The starting design is a nanobody set against an L,D-transpeptidase catalytic domain-containing protein from Akkermansia.

Target: MNAKKTLSIMAGVLALASCAGPQEENLRMVPLTGSTTMPMTSYGPRTRVVVAGVDYTEVHDEWMNQDIMKKATSGNTRVVISRARQRGQLMVGDEVAMDFPVCLGMPSHRTPVGNFRITEKAVHHVSNLYDASMPYFMRLTDGGIGMHVGPVFMTPQSHGCIRMTRSSCVPLFKTVKVGTPVKIVP

Starting nanobody: QVQLQESGGGLVQAGGSLRLSCAASGSFSSIVFADWDRQAPGKQRELVATILDGKTPDYADSVKGRFTISRDNAKNTVYLQMNSLKPEDTAVYYCNAFILDSRNRLREYWGQGTQVTVSS

Computed backbone of the complex, before any changes:
């Protein structure tokens, strides 16, 4: 009986016809700091992976507006990370240039909320605490929390760092500078 | 589905020149940026050159002044002109491109690599 209310084929068809492209782009143009706690938008392509016997869903849903990206300078860029949405954005002025999924710290090692700045960048970085590779590392805290390339799952699984796919992390790394503001919101 | 096809590798004498090509095919709207990487036997892959839309190309110190990255947007092709080749340039060269589809989804693609061998 409960399976009958999961999803209607007719509703799914109408949603496809009415939700094609533009609605998804409109959500990505909304700054994360102004977002409500509405249900998360559907992610793009998903892959099931098993890590140490646990089943995870890996997410690849990187978005970019190239015309806005061309306007980026060291003085008008900032990054916003939302813990509730598990997403990040590159802002150029008041416009969203990139929107991408992130994997944040698990409950025992939550990624901190606050206002940070990128203090260091390294293409090849190894964590002293975990002896783990952190490609394209952008440091936010003295304790070693930063943004870097790593597996992005639908649930928070890191030790506090902000993991990004290569498709979002590499372009972000090439755009931001030491001193770029990064705001992490609940 | 997008594919990258490298070409232009081969055997060349030291001091010679080669031009590598990386042609993108399939359904996409634009190439945001592209890199050439290389990997010599027993060594880590290293960035050789990068070209971003609207920015001056950047190069590894070991190839500055000898290599030139360029792109032809009409052909969706990225080039690496390699002059004054040295035996140290022997490696498999890989094209890496970040490409937007028609829905502004950004994805990374790699070619399968092309061998460059520089003999003394």
């Amino acid at each position: 009986m409960n399976a009958k209310k999961t999803l209607s084929i007719m509703a799914g068809v109408l949603a496809l016809a009415s939700c094609a492209g533009p609605q998804e782009e409109n959500l990505r143009m909304v700054p994360l700091t102004g977002s409500t706690t509405m249900p998360m938008t559907s992610y793009g392509p998903r892959t099931r992976v098993v890590v140490a016997g646990v089943d995870y869903t890996e997410v690849h849903d990187e978005w970019m507006n190239q015309d806005i990206m061309k306007k980026a300078t060291s003085g008008n860029t900032r990054v916003v990370i939302s813990r509730a949405r598990q997403r990040g954005q590159l802002m150029v002025g008041d416009e969203v240039a990139m929107d991408f999924p992130v994997c944040l710290g698990m409950p025992s090692h939550r990624t901190p909320v606050g206002n940070f700045r990128i203090t260091e960048k390294a293409v090849h970085h190894v964590s002293n605490l975990y002896d783990a590779s952190m490609p394209y590392f952008m440091r936010l805290t003295d304790g070693g929390i930063g943004m870097h390339v790593g597996p992005v799952f639908m649930t928070p699984q890191s030790h506090g760092c902000i993991r990004m796919t290569r498709s979002s992390c590499v372009p972000l790394f090439k755009t931001v500078k030491v001193g770029t503001p990064v705001k992490i919101v609940p | 589905q997008v594919q990258l096809q490298e070409s232009g590798g081969g055997l060349v004498q030291a001091g010679g020149s080669l031009r590598l090509s990386c042609a993108a095919s399939g359904s996409f709207s634009s190439i945001v940026f592209a890199d050439w990487d290389r990997q010599a036997p027993g060594k880590q892959r290293e960035l050789v050159a990068t070209i971003l839309d609207g920015k001056t190309p950047d190069y590894a110190d070991s190839v500055k002044g000898r290599f030139t990255i360029s792109r032809d947007n009409a052909k969706n092709t990225v080039y690496l002109q390699m002059n004054s080749l040295k035996p140290e340039d022997t490696a498999v060269y890989y094209c890496n491109a970040f490409i937007l589809d028609s829905r502004n989804r950004l994805r990374e693609y790699w070619g399968q690599g092309t061998q460059v061998t520089v003999s003394s």

Residues are numbered sequentially along each chain, not by an antibody scheme. All structures and binding effects here are computed rather than measured, and may be mistaken.

The nanobody's CDR3 lies along a target strand, its Asn104 and Leu106 forming backbone hydrogen bonds with target Met64 and Glu62. Binder Phe33 and Phe98 rest on the target helix bearing Val170 and Pro171, while binder Asp35, Thr50 and Leu52 gather around that helix's Lys174.

## Mutant 1: F33R+F98L

Both binder phenylalanines cover target Val170 and Pro171, with Phe33 also reaching Lys174 and Phe98 reaching Ser167. The mutant is predicted to bind far less tightly than the working design, still the starting sequence. No reliable pose emerges. Arginine may be unwelcome on a nonpolar patch beside a lysine, though the leucine could also contribute.

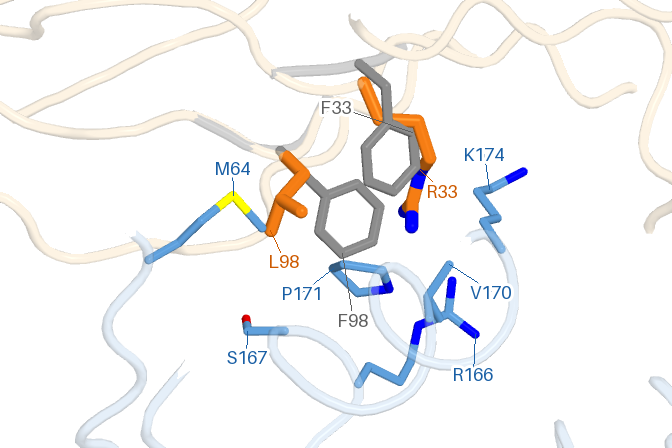
F33R+F98L overlaid on the earlier pose near target Val170, Pro171 and Lys174, with old side chains gray, new ones orange and target residues blue. These views use one predicted model apiece and draw its polar contacts as dashes; the discussion ignores those that don't recur across predictions.

## Mutant 2: V32R+R105G

Binder Val32 touches target Met64; Arg105 forms salt bridges with target Glu24 and Asp61, close to the like-charged Arg28. Predicted binding is much looser, and the placement is uncertain. Glycine forfeits the salt bridges and may slacken CDR3, while arginine puts charge against methionine.

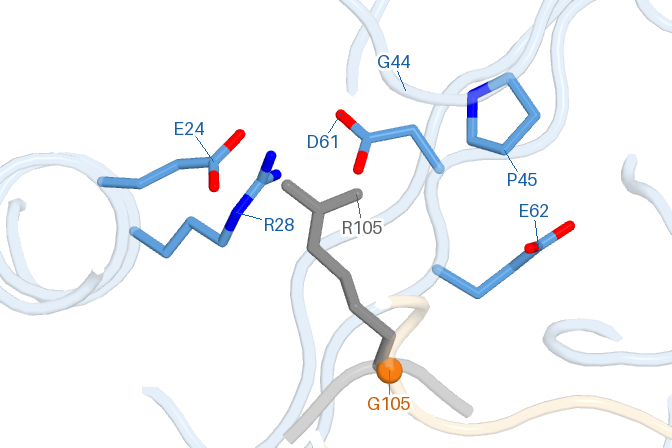
R105G overlaid on the earlier pose near target Glu24, Arg28 and Asp61.

## Mutant 3: S30T+L106W

Binder Ser30 hydrogen-bonds to target Gln66, and Leu106 nestles against target Glu62, Met64 and Pro171. Computed affinity falls sharply relative to the working design. Without a dependable pose, one can only suspect that tryptophan crowds the strand pairing.

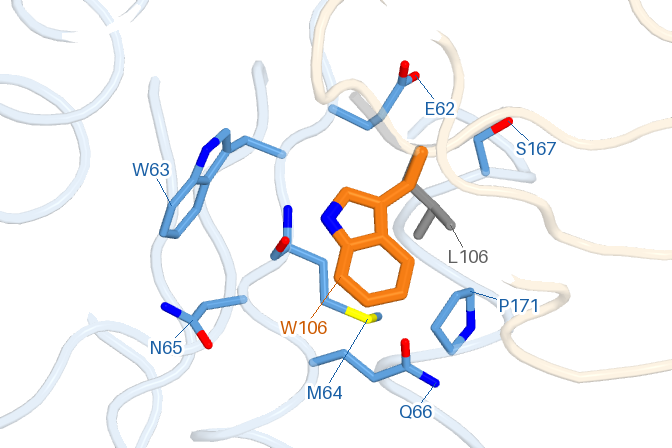
L106W overlaid on the earlier pose near target Glu62, Met64 and Pro171.

## Mutant 4: L52G+F98Y+R103E

Binder Leu52 leans on target Lys174, Phe98 covers the helix, and Arg103 pairs with target Glu24. Together the swaps hurt predicted binding. Tyr98 keeps the old ring's contacts, but Gly52 has no steady partner, Glu103 sits near target Glu25, and binder Phe33 leaves Val170. Lost packing and repulsion between acids are plausible causes.

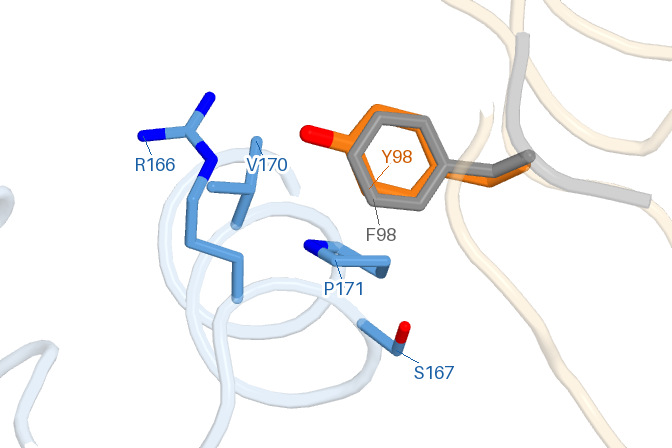
F98Y beside target Ser167, Val170 and Pro171.

## Mutant 5: D35S+L100I

Binder Asp35 makes a salt bridge with target Lys174, and Leu100 rests against target Gln66. This variant is expected to bind much more weakly, and it finds no convincing pose. Removing the charge pair looks the more drastic change, although isoleucine's branching could also disturb the loop.

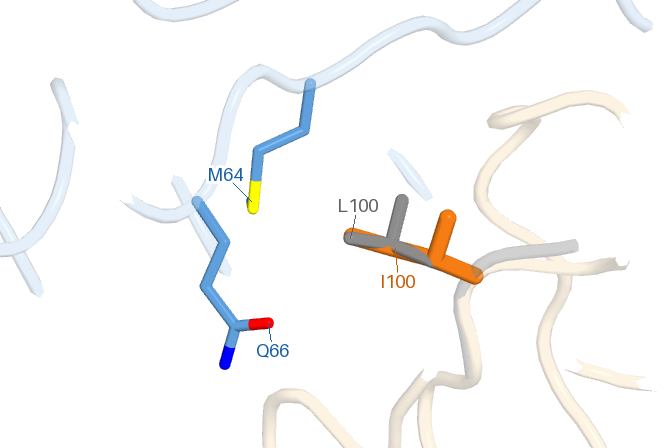
L100I overlaid on the earlier pose near target Met64 and Gln66.

## Mutant 6: T50Y+D53E+R105P

Binder Thr50 hydrogen-bonds to target Lys174, Asp53 pairs with target Lys70, and Arg105 with target Glu24 and Asp61. The prediction is a far looser complex, with no trustworthy geometry. Proline may distort the stretch that follows the target strand, and tyrosine may overfill threonine's space.

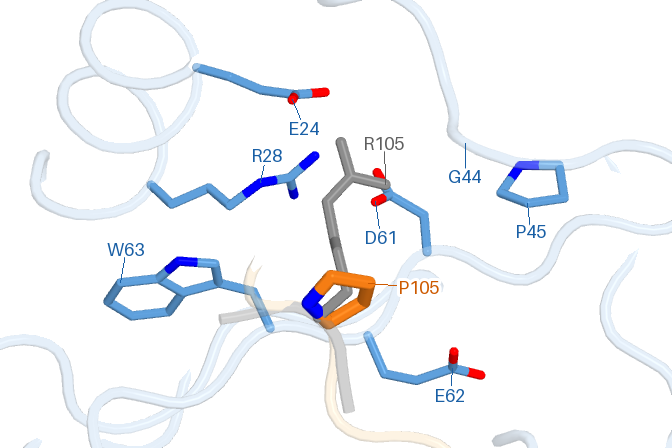
R105P overlaid on the earlier pose near target Glu24, Asp61 and Glu62.

## Mutant 7: F33M+R103N+E108Q

Binder Phe33 lies on the helix and Arg103 pairs with target Glu24. Glu108 forms a salt bridge with target Arg166 and a backbone hydrogen bond to Ser167. Modelled affinity drops steeply, and the pose is unresolved. Aromatic packing and charge pairing are given up together, so their effects cannot be separated.

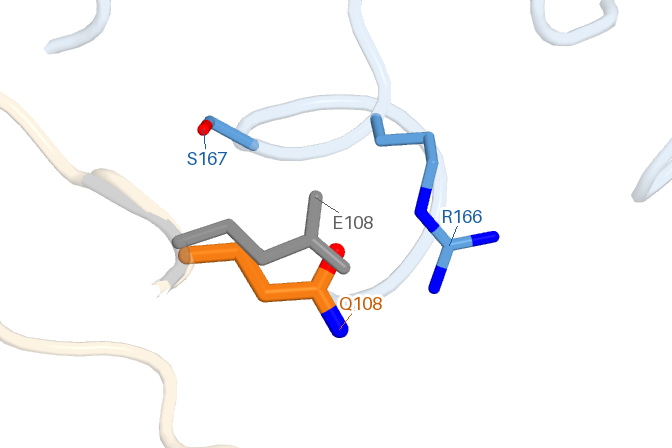
E108Q overlaid on the earlier pose near target Arg166 and Ser167.

## Mutant 8: F98H+L100K+N104K

Binder Phe98 covers target Ser167, Val170 and Pro171, and Leu100 touches Gln66. Asn104 lies against target Trp63 while bonding to the Met64 backbone. This combination greatly helps predicted binding and becomes the working design.

The pose shifts. His98 contacts target Arg166 and hydrogen-bonds to Ser167, and Lys100 adds a hydrogen bond to Gln66. Lys104 keeps the backbone pairing, stretches along target Glu25, Trp63, Met64 and Asn65, and bonds to the Glu25 backbone. Binder Asp35 trades Lys174 for Arg166, and Phe33 and Thr50 also release Lys174. Better polar matching on both helix and strand probably contributes, but no single swap can take the credit.

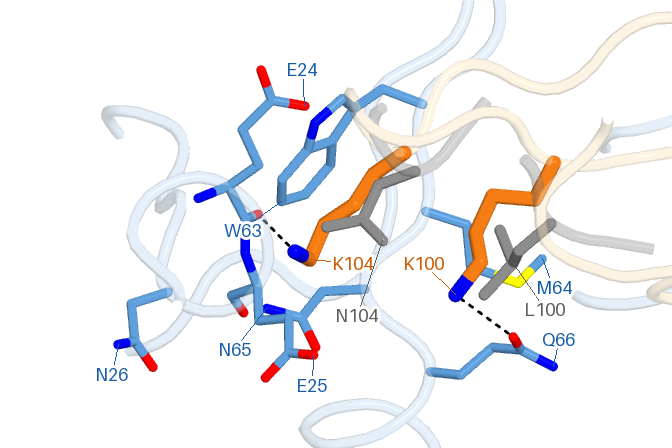
N104K and L100K among target Glu25, Trp63, Met64, Asn65 and Gln66.

## Mutant 9: S102D+L106A+E108W

In the new pose, binder Ser102 grazes target Glu24, and Glu108 only brushes Arg166 and Ser167. Leu106 bonds to the target's Glu62 backbone and lies against Glu62 and Ser167. The mutant is predicted to bind far less tightly than the working design, and cannot be placed reliably. Alanine may leave a gap, aspartate may repel Glu24, and tryptophan may not fit.

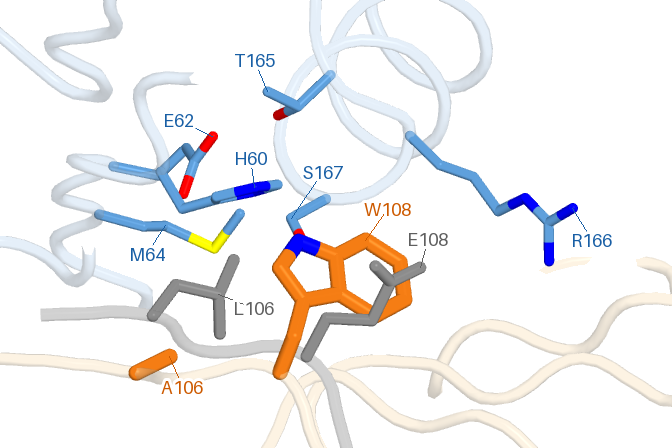
E108W and L106A overlaid on the earlier pose near target Glu62, Arg166 and Ser167.

## Mutant 10: K55E+S102N+R105H

Binder Lys55 lies along target Lys174 and hydrogen-bonds to its backbone. Ser102 skims target Glu24, and Arg105 skims Tyr43, Glu62 and Trp63. Computed binding is much looser. All the new side chains make only glancing contact; binder Asp35 loses its packing on Arg166, and binder Tyr59 its backbone bond to His124. Glutamate might seem to suit a lysine, but it cannot donate a hydrogen bond to a backbone carbonyl, which may explain part of the loss.

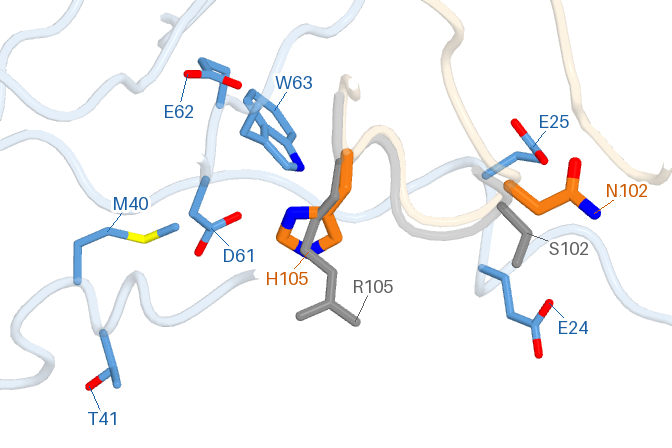
R105H and S102N near target Glu24, Glu25, Asp61, Glu62 and Trp63.

## Mutant 11: S30N+F33D

Binder Ser30 is now barely within reach of target Gln66, while Phe33 covers Ser167, Val170 and Pro171. Expected affinity decreases greatly, with no credible pose. Aspartate probably serves this largely nonpolar surface poorly, despite the basic residues on either side.

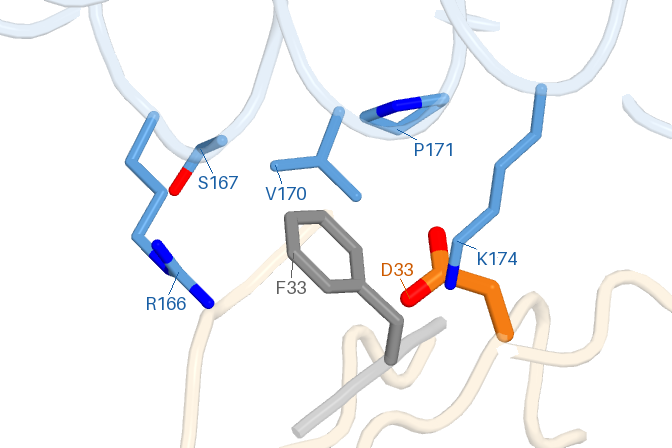
F33D near target Arg166, Val170, Pro171 and Lys174.

## Mutant 12: V32K+R107I

Binder Val32 sits against target Met64, and Arg107 against target Pro45. The pair badly hurts predicted binding and leaves the placement in doubt. As in mutant 2, a long cation at position 32 may suit methionine poorly, but both cases include a second swap.

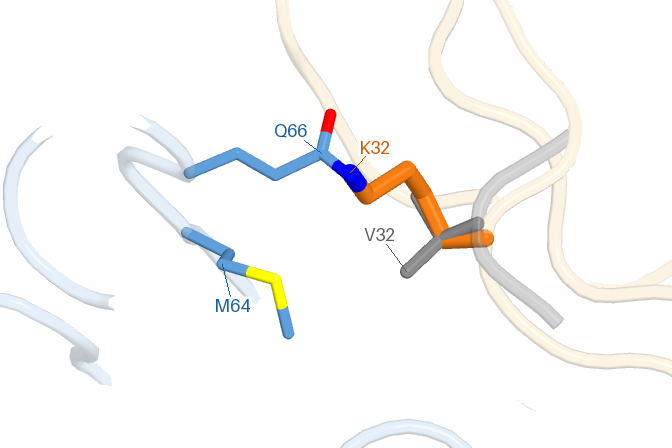
V32K overlaid on the earlier pose near target Met64 and Gln66.

## Mutant 13: D58W+K104W

Binder Asp58 touches target Val123 and Tyr136, hydrogen-bonds to the latter and pairs with Lys174. Lys104 spans target Glu25 and the strand. This variant should, by prediction, bind much more weakly. Trp58 lies on target Val123 and His124 without aspartate's polar links. Trp104 retains the backbone pairing and a hydrogen bond to Glu25, but stops packing on Met64. Binder Tyr59 and Arg103 lose backbone bonds too, suggesting that bulk does not repay the lost polar fit.

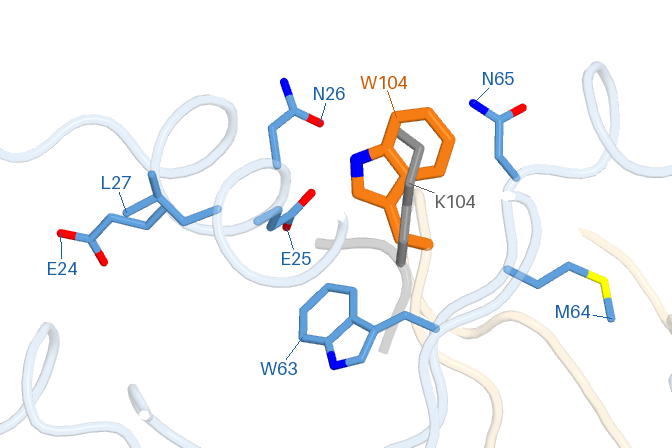
K104W among target Glu25, Trp63, Met64 and Asn65.

## Mutant 14: T50S+K100L

Binder Thr50 scarcely meets target Tyr136 and Val170, while Lys100 touches and hydrogen-bonds to Gln66. The predicted complex is tighter, and this mutant becomes the working design.

Ser50 hydrogen-bonds to target Arg166, and the restored Leu100 contacts both Met64 and Gln66. Binder Phe33 and framework Leu47 close on Arg166, and Leu52 on Pro171, although binder Asp37 loses a salt bridge to Arg166 and Asp35 its packing there. The smaller serine may let that arginine settle differently, while leucine suits methionine. Lys100 appears dispensable, though neither swap is tested alone.

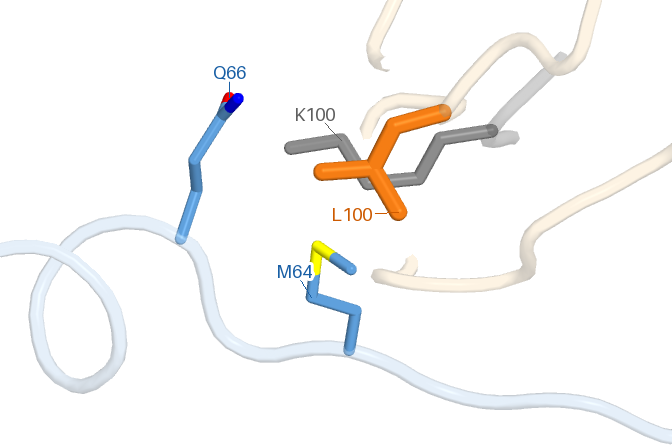
K100L beside target Met64 and Gln66.

## Mutant 15: L100V+R103S

Binder Leu100 spans target Met64 and Gln66, while Arg103 only grazes Glu25 and Trp63. Computed affinity is about maintained, and the working design stays unchanged. Val100 keeps Gln66 but gives up Met64, which binder Leu106 now touches, perhaps compensating. Ser103 still brushes Trp63, suggesting that arginine adds little in this pose.

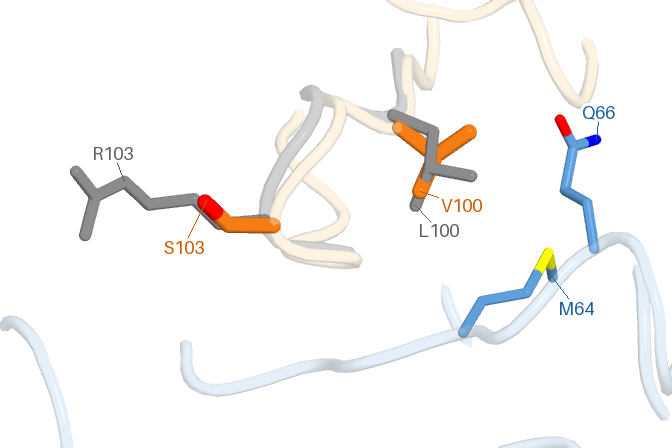
L100V and R103S, shown with target Met64 and Gln66.

## Mutant 16: H98L+L106H

Binder His98 touches target Arg166 and hydrogen-bonds to Ser167; Leu106 lies against Glu62 and Ser167. Exchanging these side chains severely hurts predicted binding, and no firm pose remains. Leucine cannot supply histidine's hydrogen bond, and a polar ring may fit poorly at 106. The same ingredients apparently do not work in reversed places.

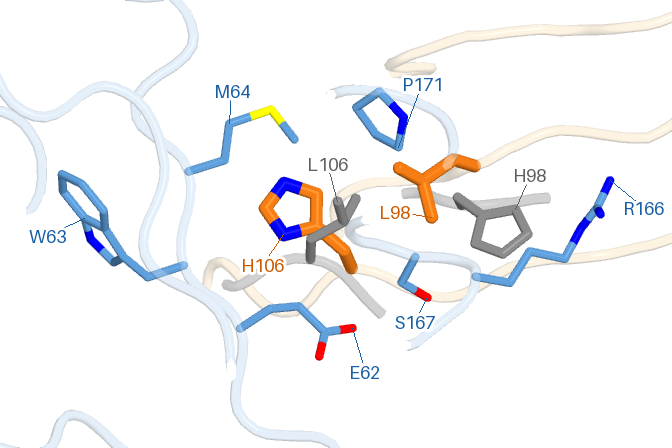
L106H and H98L overlaid on the earlier pose near target Glu62, Arg166 and Ser167.

## Mutant 17: S30P+F33Y+R103Y

Binder Ser30 hydrogen-bonds to target Gln66, Phe33 covers Arg166, Ser167, Val170 and Pro171, and Arg103 makes only light contact. The mutant is expected to bind far less tightly than the working design. Pro30 has no lasting partner, and Tyr33 keeps only Val170. Tyr103 reaches target Cys19 and Ala20, but binder Ser50 and Lys55 lose their hydrogen bonds to Arg166 and Lys174. The added hydroxyl at 33, or proline's constraint on CDR1, may unseat the binder from the helix.

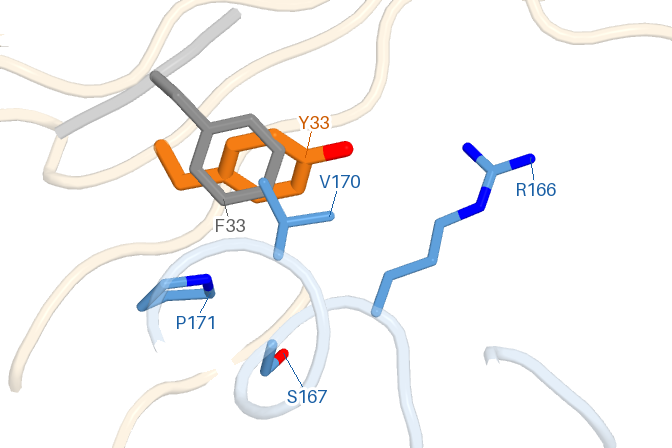
F33Y beside target Arg166, Ser167, Val170 and Pro171.

## What the target asks of a binder

The best design is mutant 14, which carries T50S+F98H+N104K relative to the start. It is predicted to bind far more tightly, with a confidently modelled interface.

Its sequence: QVQLQESGGGLVQAGGSLRLSCAASGSFSSIVFADWDRQAPGKQRELVASILDGKTPDYADSVKGRFTISRDNAKNTVYLQMNSLKPEDTAVYYCNAHILDSRKRLREYWGQGTQVTVSS

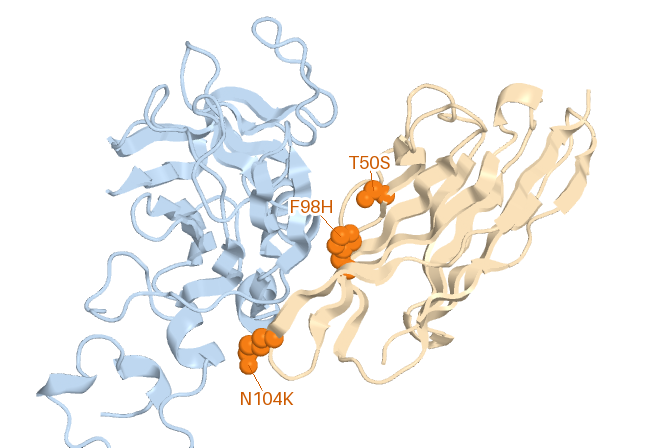
The whole final complex, with the target pale blue, the binder pale orange and side chains that differ from the start as orange spheres.

On the target helix, the predictions favor binder Phe33 over Val170 and Pro171, a hydrogen-bonding His98 at Ser167, and acidic Asp35 with small, polar Ser50 at Arg166. Around target Lys174, they favor Leu52 for packing, Lys55 for a backbone hydrogen bond, and Asp58 for a salt bridge and a link to target Tyr136.

Along the target strand, they favor preserving the backbone pairing of binder positions 104 and 106 with Met64 and Glu62. That stretch does best with a long lysine at 104, arginine at 105 near target Asp61, and leucine at 106. Modest aliphatic side chains at binder 32 and 100 suit target Met64 and Gln66, with Ser30 bonding to the latter. Valine at 100 and serine at 103 are tolerated together.

The predictions discourage charge at binder 32 or 33, replacing Leu106, glycine or proline at 105, and tryptophan in place of the polar residues at 58 and 104. Because every mutant combines swaps, these preferences are inferences from groups of changes.